Side-chain changes in a minibinder against a Sphingobium NusG-like protein

The target was a NusG-like N-terminal domain-containing protein from Sphingobium, possibly just one domain of it. Its binding site combined one face of a helix with neighbouring strands and loops.

Target sequence: MKDEQGRWCILRMSGGNTLPVARSLGEAGFDVWTPVEVQKRRVGRDRLVREISLPITPGIVFARDDRLDDLIVMMRAPTPTFLAWNPTTRRMELHGCPYFSVFRHQGKFPRIADRQLDPLRQAERRMRPRSKEATVHAGDEVRIPSSAFGGLIGVVDKTKGRFAMVRITAAIGEMMVEVEMCDLIASKTAA

Starting binder, 92 residues: GDDDEDARIANPIVSGLSPRSLRSMLRAIARGAQRALDYLENSPEDMDFAVYIELLAIRFEVRKAAKSSGKRLRRLGRRVLRLVLKLLRKIQ

The site had a hydrophobic middle, including Ile60, Phe62, Ile112, Leu117, Pro119 and Leu120, bordered by polar residues such as Glu37, His105, Gln106 and Arg126. The binder covered it mainly with helix 3, from Phe49 to Lys64. Each mutant was built on the best design so far and compared with it. All structures and binding effects came from computer modelling, and none were measured.

D46P, in the binder loop before helix 3, came out far ahead in the prediction. Neither Asp46 nor Pro46 kept a contact with the target, but backbone hydrogen bonds appeared nearby, from binder Leu40 to target His105 and from binder Ser43 to target Gln106. Proline restricts the backbone, so it may have held the loop in a shape that matched the target's loop. The mutation was carried forward.

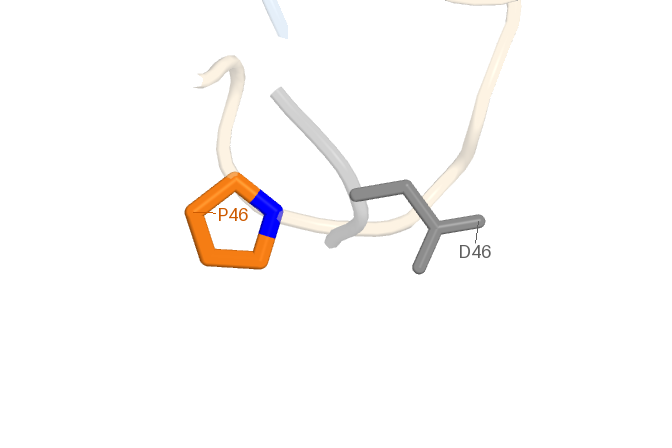
D46P with the old binder laid onto the new pose, the old side chain in gray and the new in orange; target residues, blue in the close-ups, are too distant to appear here. These views use one predicted model apiece and draw its polar contacts as dashes; only those that persist from model to model count as bonds in the text.

With L76F, in helix 4, predicted binding was essentially unchanged. Leu76 had made no lasting contact, whereas the larger phenylalanine reached target Met127. That extra hydrophobic contact at the edge of the site brought no evident benefit, and leucine stayed.

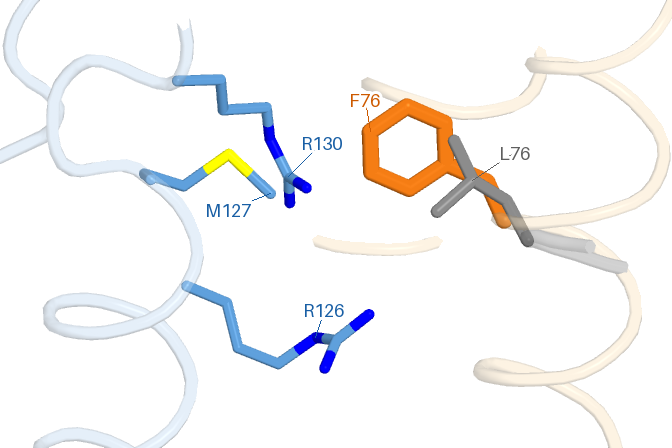
L76F beside target Arg126, Met127 and Arg130.

A50S, early in helix 3, was predicted to weaken binding greatly and was dropped. Ala50 had only grazed target Gln116. Serine sat more fully against it, but the binder as a whole took a different pose. A hydroxyl is costly to bury without a partner, and serine favors helices less than alanine does, so either effect could have unsettled the fit.

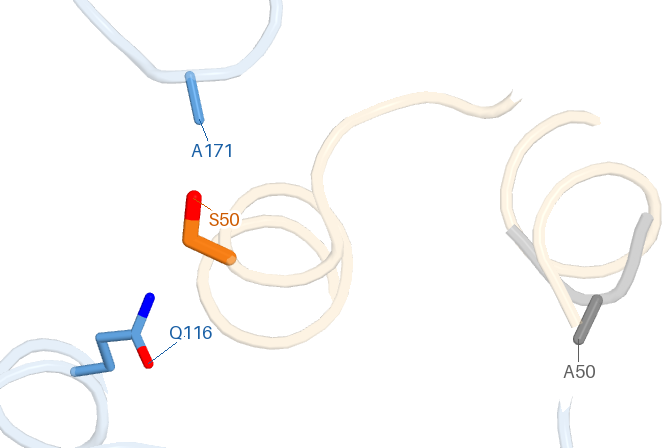
A50S with target Gln116 and Ala171, the old binder superimposed on the new pose.

R72Y scored about level with the best design so far. This helix 4 position did not engage the target as either arginine or tyrosine, which probably explains why trading a positive charge for an aromatic ring mattered so little. Arg72 was retained.

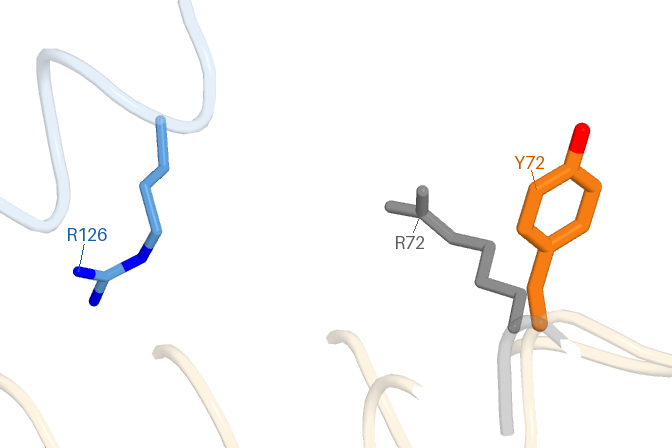
R72Y shown with target Arg126.

The double mutant A10G+V62A improved predicted binding. Position 10 in helix 1 and position 62 in helix 3 had no stable contact with the target before or after, although binder Lys64 picked up a contact with target Met127. Smaller side chains might have let the helices settle differently, but the contacts offer little explanation, and neither mutation was tested alone. Both were carried forward alongside D46P.

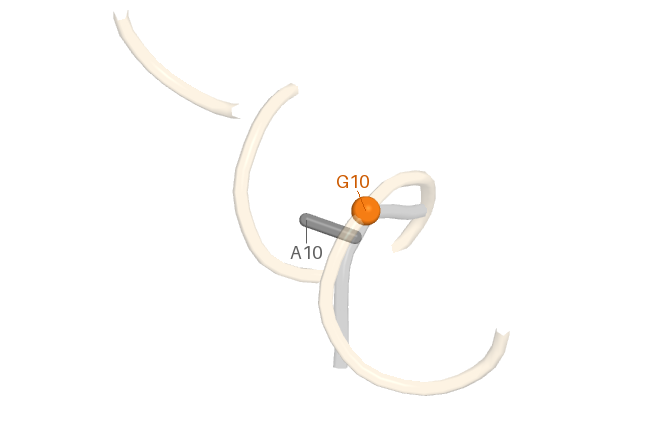
A10G, with no target residue near enough to draw.

M47S+I53V left predicted binding about where it was. In the binder loop, Met47 had rested against target Phe103 and His105, while serine only brushed His105. In helix 3, Val53 kept isoleucine's target partners, Phe62, Ile112, Leu117, Pro119 and Leu120, and added Gln116. Meanwhile binder Phe49 shifted from target Ile10 and Ile112 toward Phe103 and His105, and binder Pro44 gained a backbone hydrogen bond to target Gln106. These adjustments may have made up for the smaller side chains. The pair was not kept.

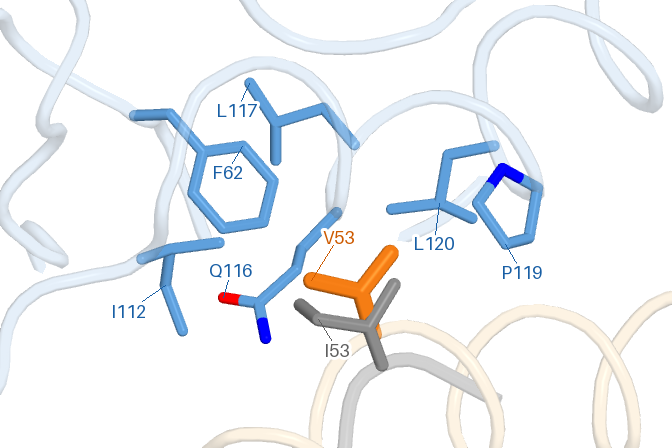
I53V among target Phe62, Ile112, Gln116, Leu117, Pro119 and Leu120.

F60R, in helix 3, scored far below the best design so far. Phe60 had lain against target Glu37, Ile56 and Met127. Arginine still reached Ile56 and Met127 and formed a salt bridge with Glu37, and binder Glu61 gained a contact with Met127 as well. On paper that looks attractive, but a flexible, charged side chain pays to shed its water, and it probably covered this partly hydrophobic surface less well than a flat nonpolar ring. Phenylalanine stayed.

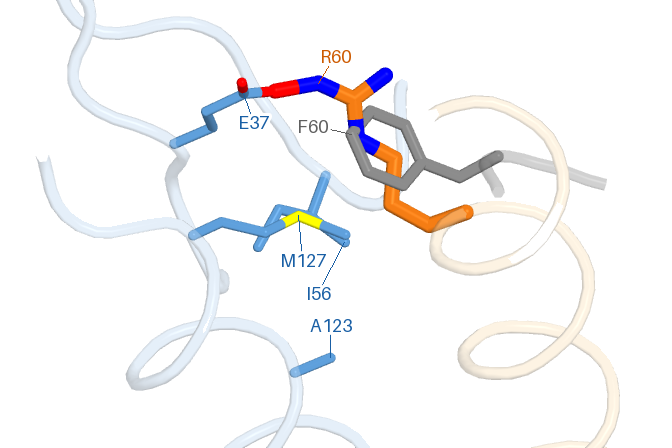
F60R with target Glu37, Ile56, Ala123 and Met127.

Predicted binding was sharply reduced by I53A+E61R, both in helix 3. The mutant could not be placed reliably on the target, so its contacts are unknown. Ile53 had filled the hydrophobic middle of the site, and Glu61 had formed a salt bridge with target Arg126. Alanine would be expected to leave a gap, and arginine would put a positive charge near another. Either or both could have caused the loss, and the pair was discarded.

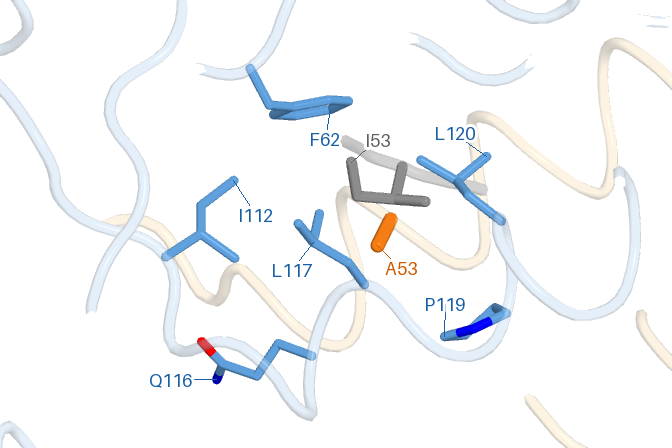
I53A with target Phe62, Ile112, Gln116, Leu117, Pro119 and Leu120.

P44D+E61F came out roughly even in the prediction and was not adopted. Binder loop position 44 made only glancing contact with target Gln106 as either residue. Phe61 gave up the salt bridge to target Arg126 and leaned on Ala123 and Met127 instead. Binder Phe49, Ala57 and Lys64 lost their contacts with target Ile10, Pro119 and Glu37, respectively. The salt bridge therefore looked replaceable, at least in this pair, perhaps because new hydrophobic contact compensated.

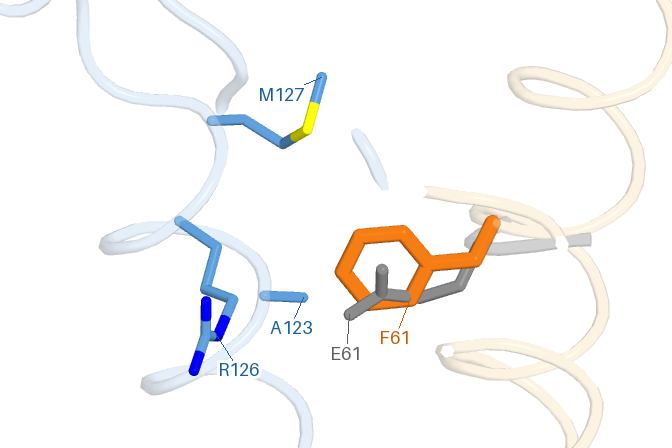
E61F next to target Ala123, Arg126 and Met127.

For P44T+A57M, the prediction showed no real change. Thr44, like proline, just skimmed target Gln106. In helix 3, Met57 kept alanine's contact with target Pro119 and extended to Leu120. However, binder Ile53 lost target Leu117, Glu54 lost Pro119, and Leu56 lost Leu120. The longer side chain seems to have gained its contact at its neighbours' expense, and neither mutation was kept.

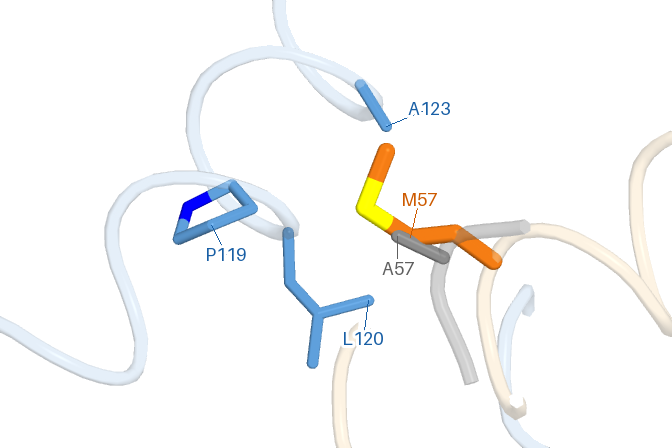
A57M with target Pro119, Leu120 and Ala123.

A7D+K67R scored about the same as the best design so far. Position 7 in helix 1 and position 67 in helix 3 had no persistent target partners in either version. Binder Lys64 lost its close packing with target Glu37, apparently at little cost. Both mutations were left out.

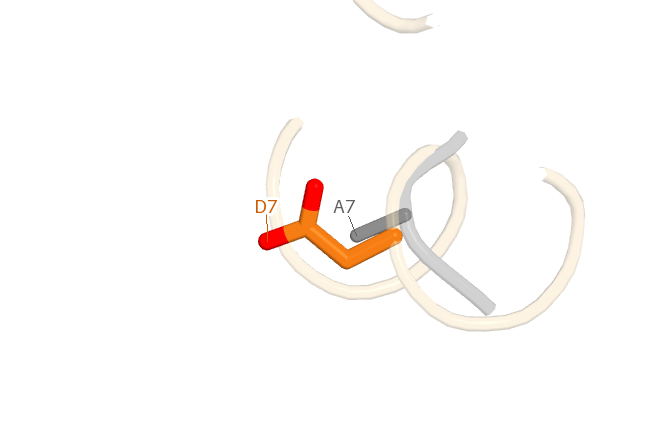
A7D, with no target residue within drawing distance.

F60H came out far behind in the prediction and was rejected. Histidine stayed against target Glu37 and Ile56 and made a hydrogen bond to Glu37, but it no longer reached Met127. Binder Lys64 also lost both its packing and its salt bridge with Glu37. Arginine and histidine had thus each made a polar interaction with Glu37 and each fared much worse than phenylalanine, which suggests that this spot rewarded a large nonpolar surface more than a partner for the acid.

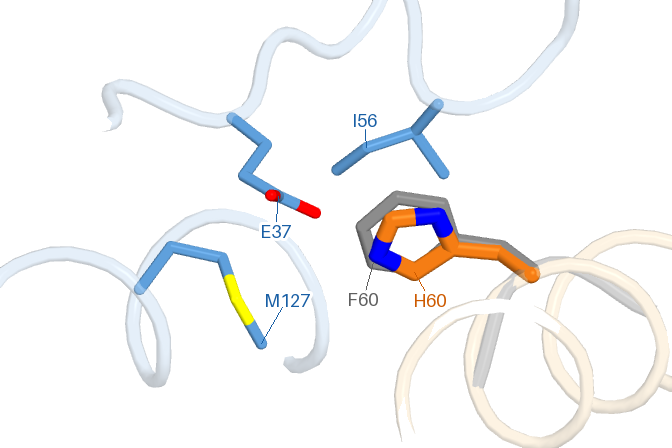
F60H with target Glu37, Ile56 and Met127, the old binder overlaid on the new pose.

L40Y, in helix 2, was predicted to weaken binding. Leu40 had made a backbone hydrogen bond to target His105, a residue that tyrosine touched only lightly. Binder Glu41 lost its contact with target Phe103, and binder Ser43 lost its backbone hydrogen bond to target Gln106. A new backbone bond from binder Pro44 to Gln106 and a contact from binder Phe49 to Phe103 did not appear to compensate. The bulkier ring probably shifted this stretch of backbone against the target loop, and Leu40 was retained.

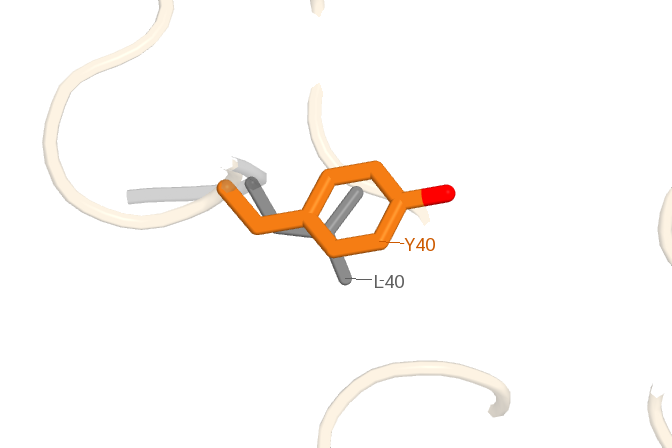
L40Y, with no target residue close enough to be shown.

F49M, in helix 3, scored above the best design so far. Phe49 had contacted target Ile10, Pro110 and Ile112. Methionine kept Pro110 and Ile112, while binder Tyr52 took over the contact with Ile10. A slimmer, more flexible hydrophobic side chain may have fitted this surface better and left room for the tyrosine. F49M was carried forward with D46P and A10G+V62A.

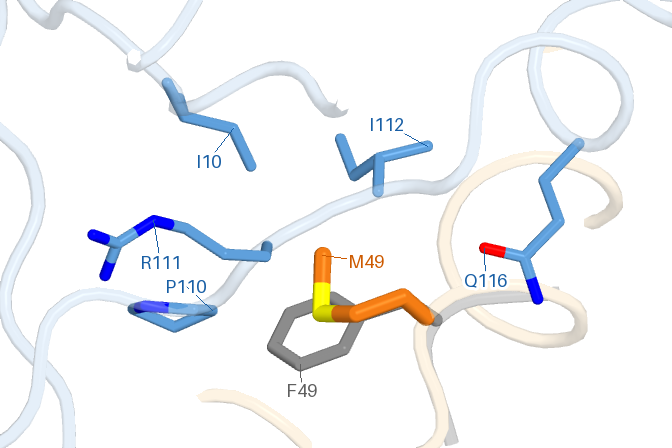
F49M among target Ile10, Pro110, Arg111, Ile112 and Gln116.

A57I made no appreciable difference to predicted binding and was not kept. Isoleucine touched target Leu120 as well as Pro119, but binder Ala50, Tyr52 and Ile53 lost their contacts with target Gln116, Ile10 and Ile112, respectively. As with methionine here, added bulk seemed to redistribute the packing along helix 3 without improving it.

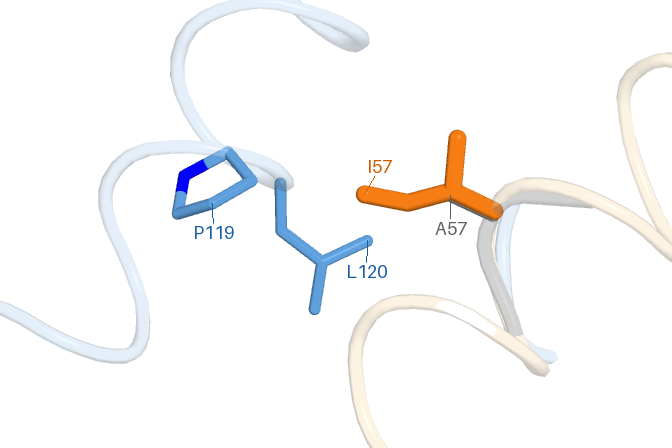
A57I with target Pro119 and Leu120, the old binder aligned to the new pose.

A50V came out neither ahead nor behind in the prediction, so alanine stayed. Both residues sat against target Gln116, and no other contacts changed. Since the larger valine was tolerated despite also being a poorer helix former than alanine, serine's large loss was more plausibly due to its polarity than to size or helix preference.

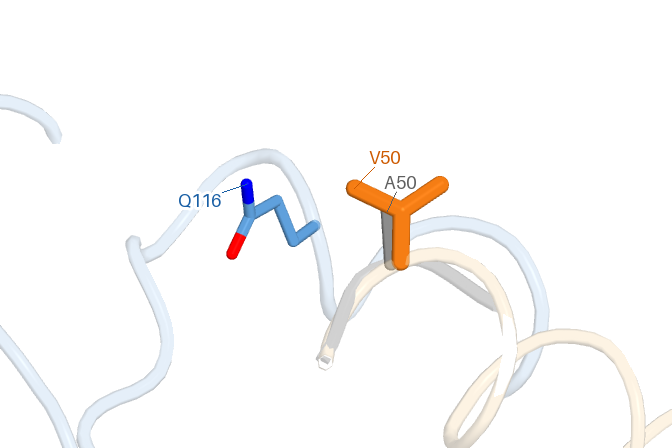
A50V beside target Gln116.

The best design overall was A10G+D46P+F49M+V62A. It came out far ahead of the start in the prediction, and its interface was modelled with confidence.

Final sequence: GDDDEDARIGNPIVSGLSPRSLRSMLRAIARGAQRALDYLENSPEPMDMAVYIELLAIRFEARKAAKSSGKRLRRLGRRVLRLVLKLLRKIQ

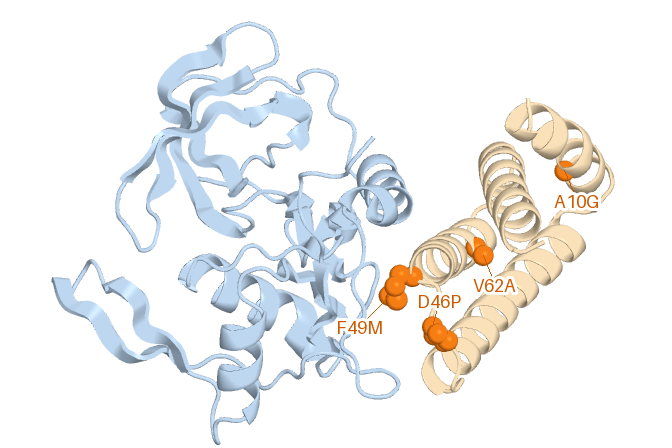
The whole final complex, with the target in pale blue, the binder in pale orange and the side chains that differ from the start as orange spheres.

Against this target, the predictions favored a binder helix with a nonpolar face. Ile53 and Leu56 covered the middle of the site around target Ile60, Phe62 and Leu120, and Phe60 lay over target Ile56 and Met127. Position 60 did best as phenylalanine, position 49 preferred methionine to phenylalanine, and position 50 suited a small nonpolar residue. Valine was tolerated at 53 within a double mutant, and alanine was enough at 57. At the rim, binder Lys64 and Glu61 paired with target Glu37 and Arg126, although the Glu61 bridge appeared replaceable.

The predictions also favored proline at binder position 46 and leucine at 40, with the nearby backbone hydrogen bonded to target His105 and Gln106. Gly10 and Ala62 helped as a pair, for reasons that remained unclear. The changes to avoid were polar or charged residues at 60, serine at 50, tyrosine at 40, and alanine at 53 combined with arginine at 61. Extra hydrophobic bulk at 57 or 76 reached more of the target but brought no predicted gain.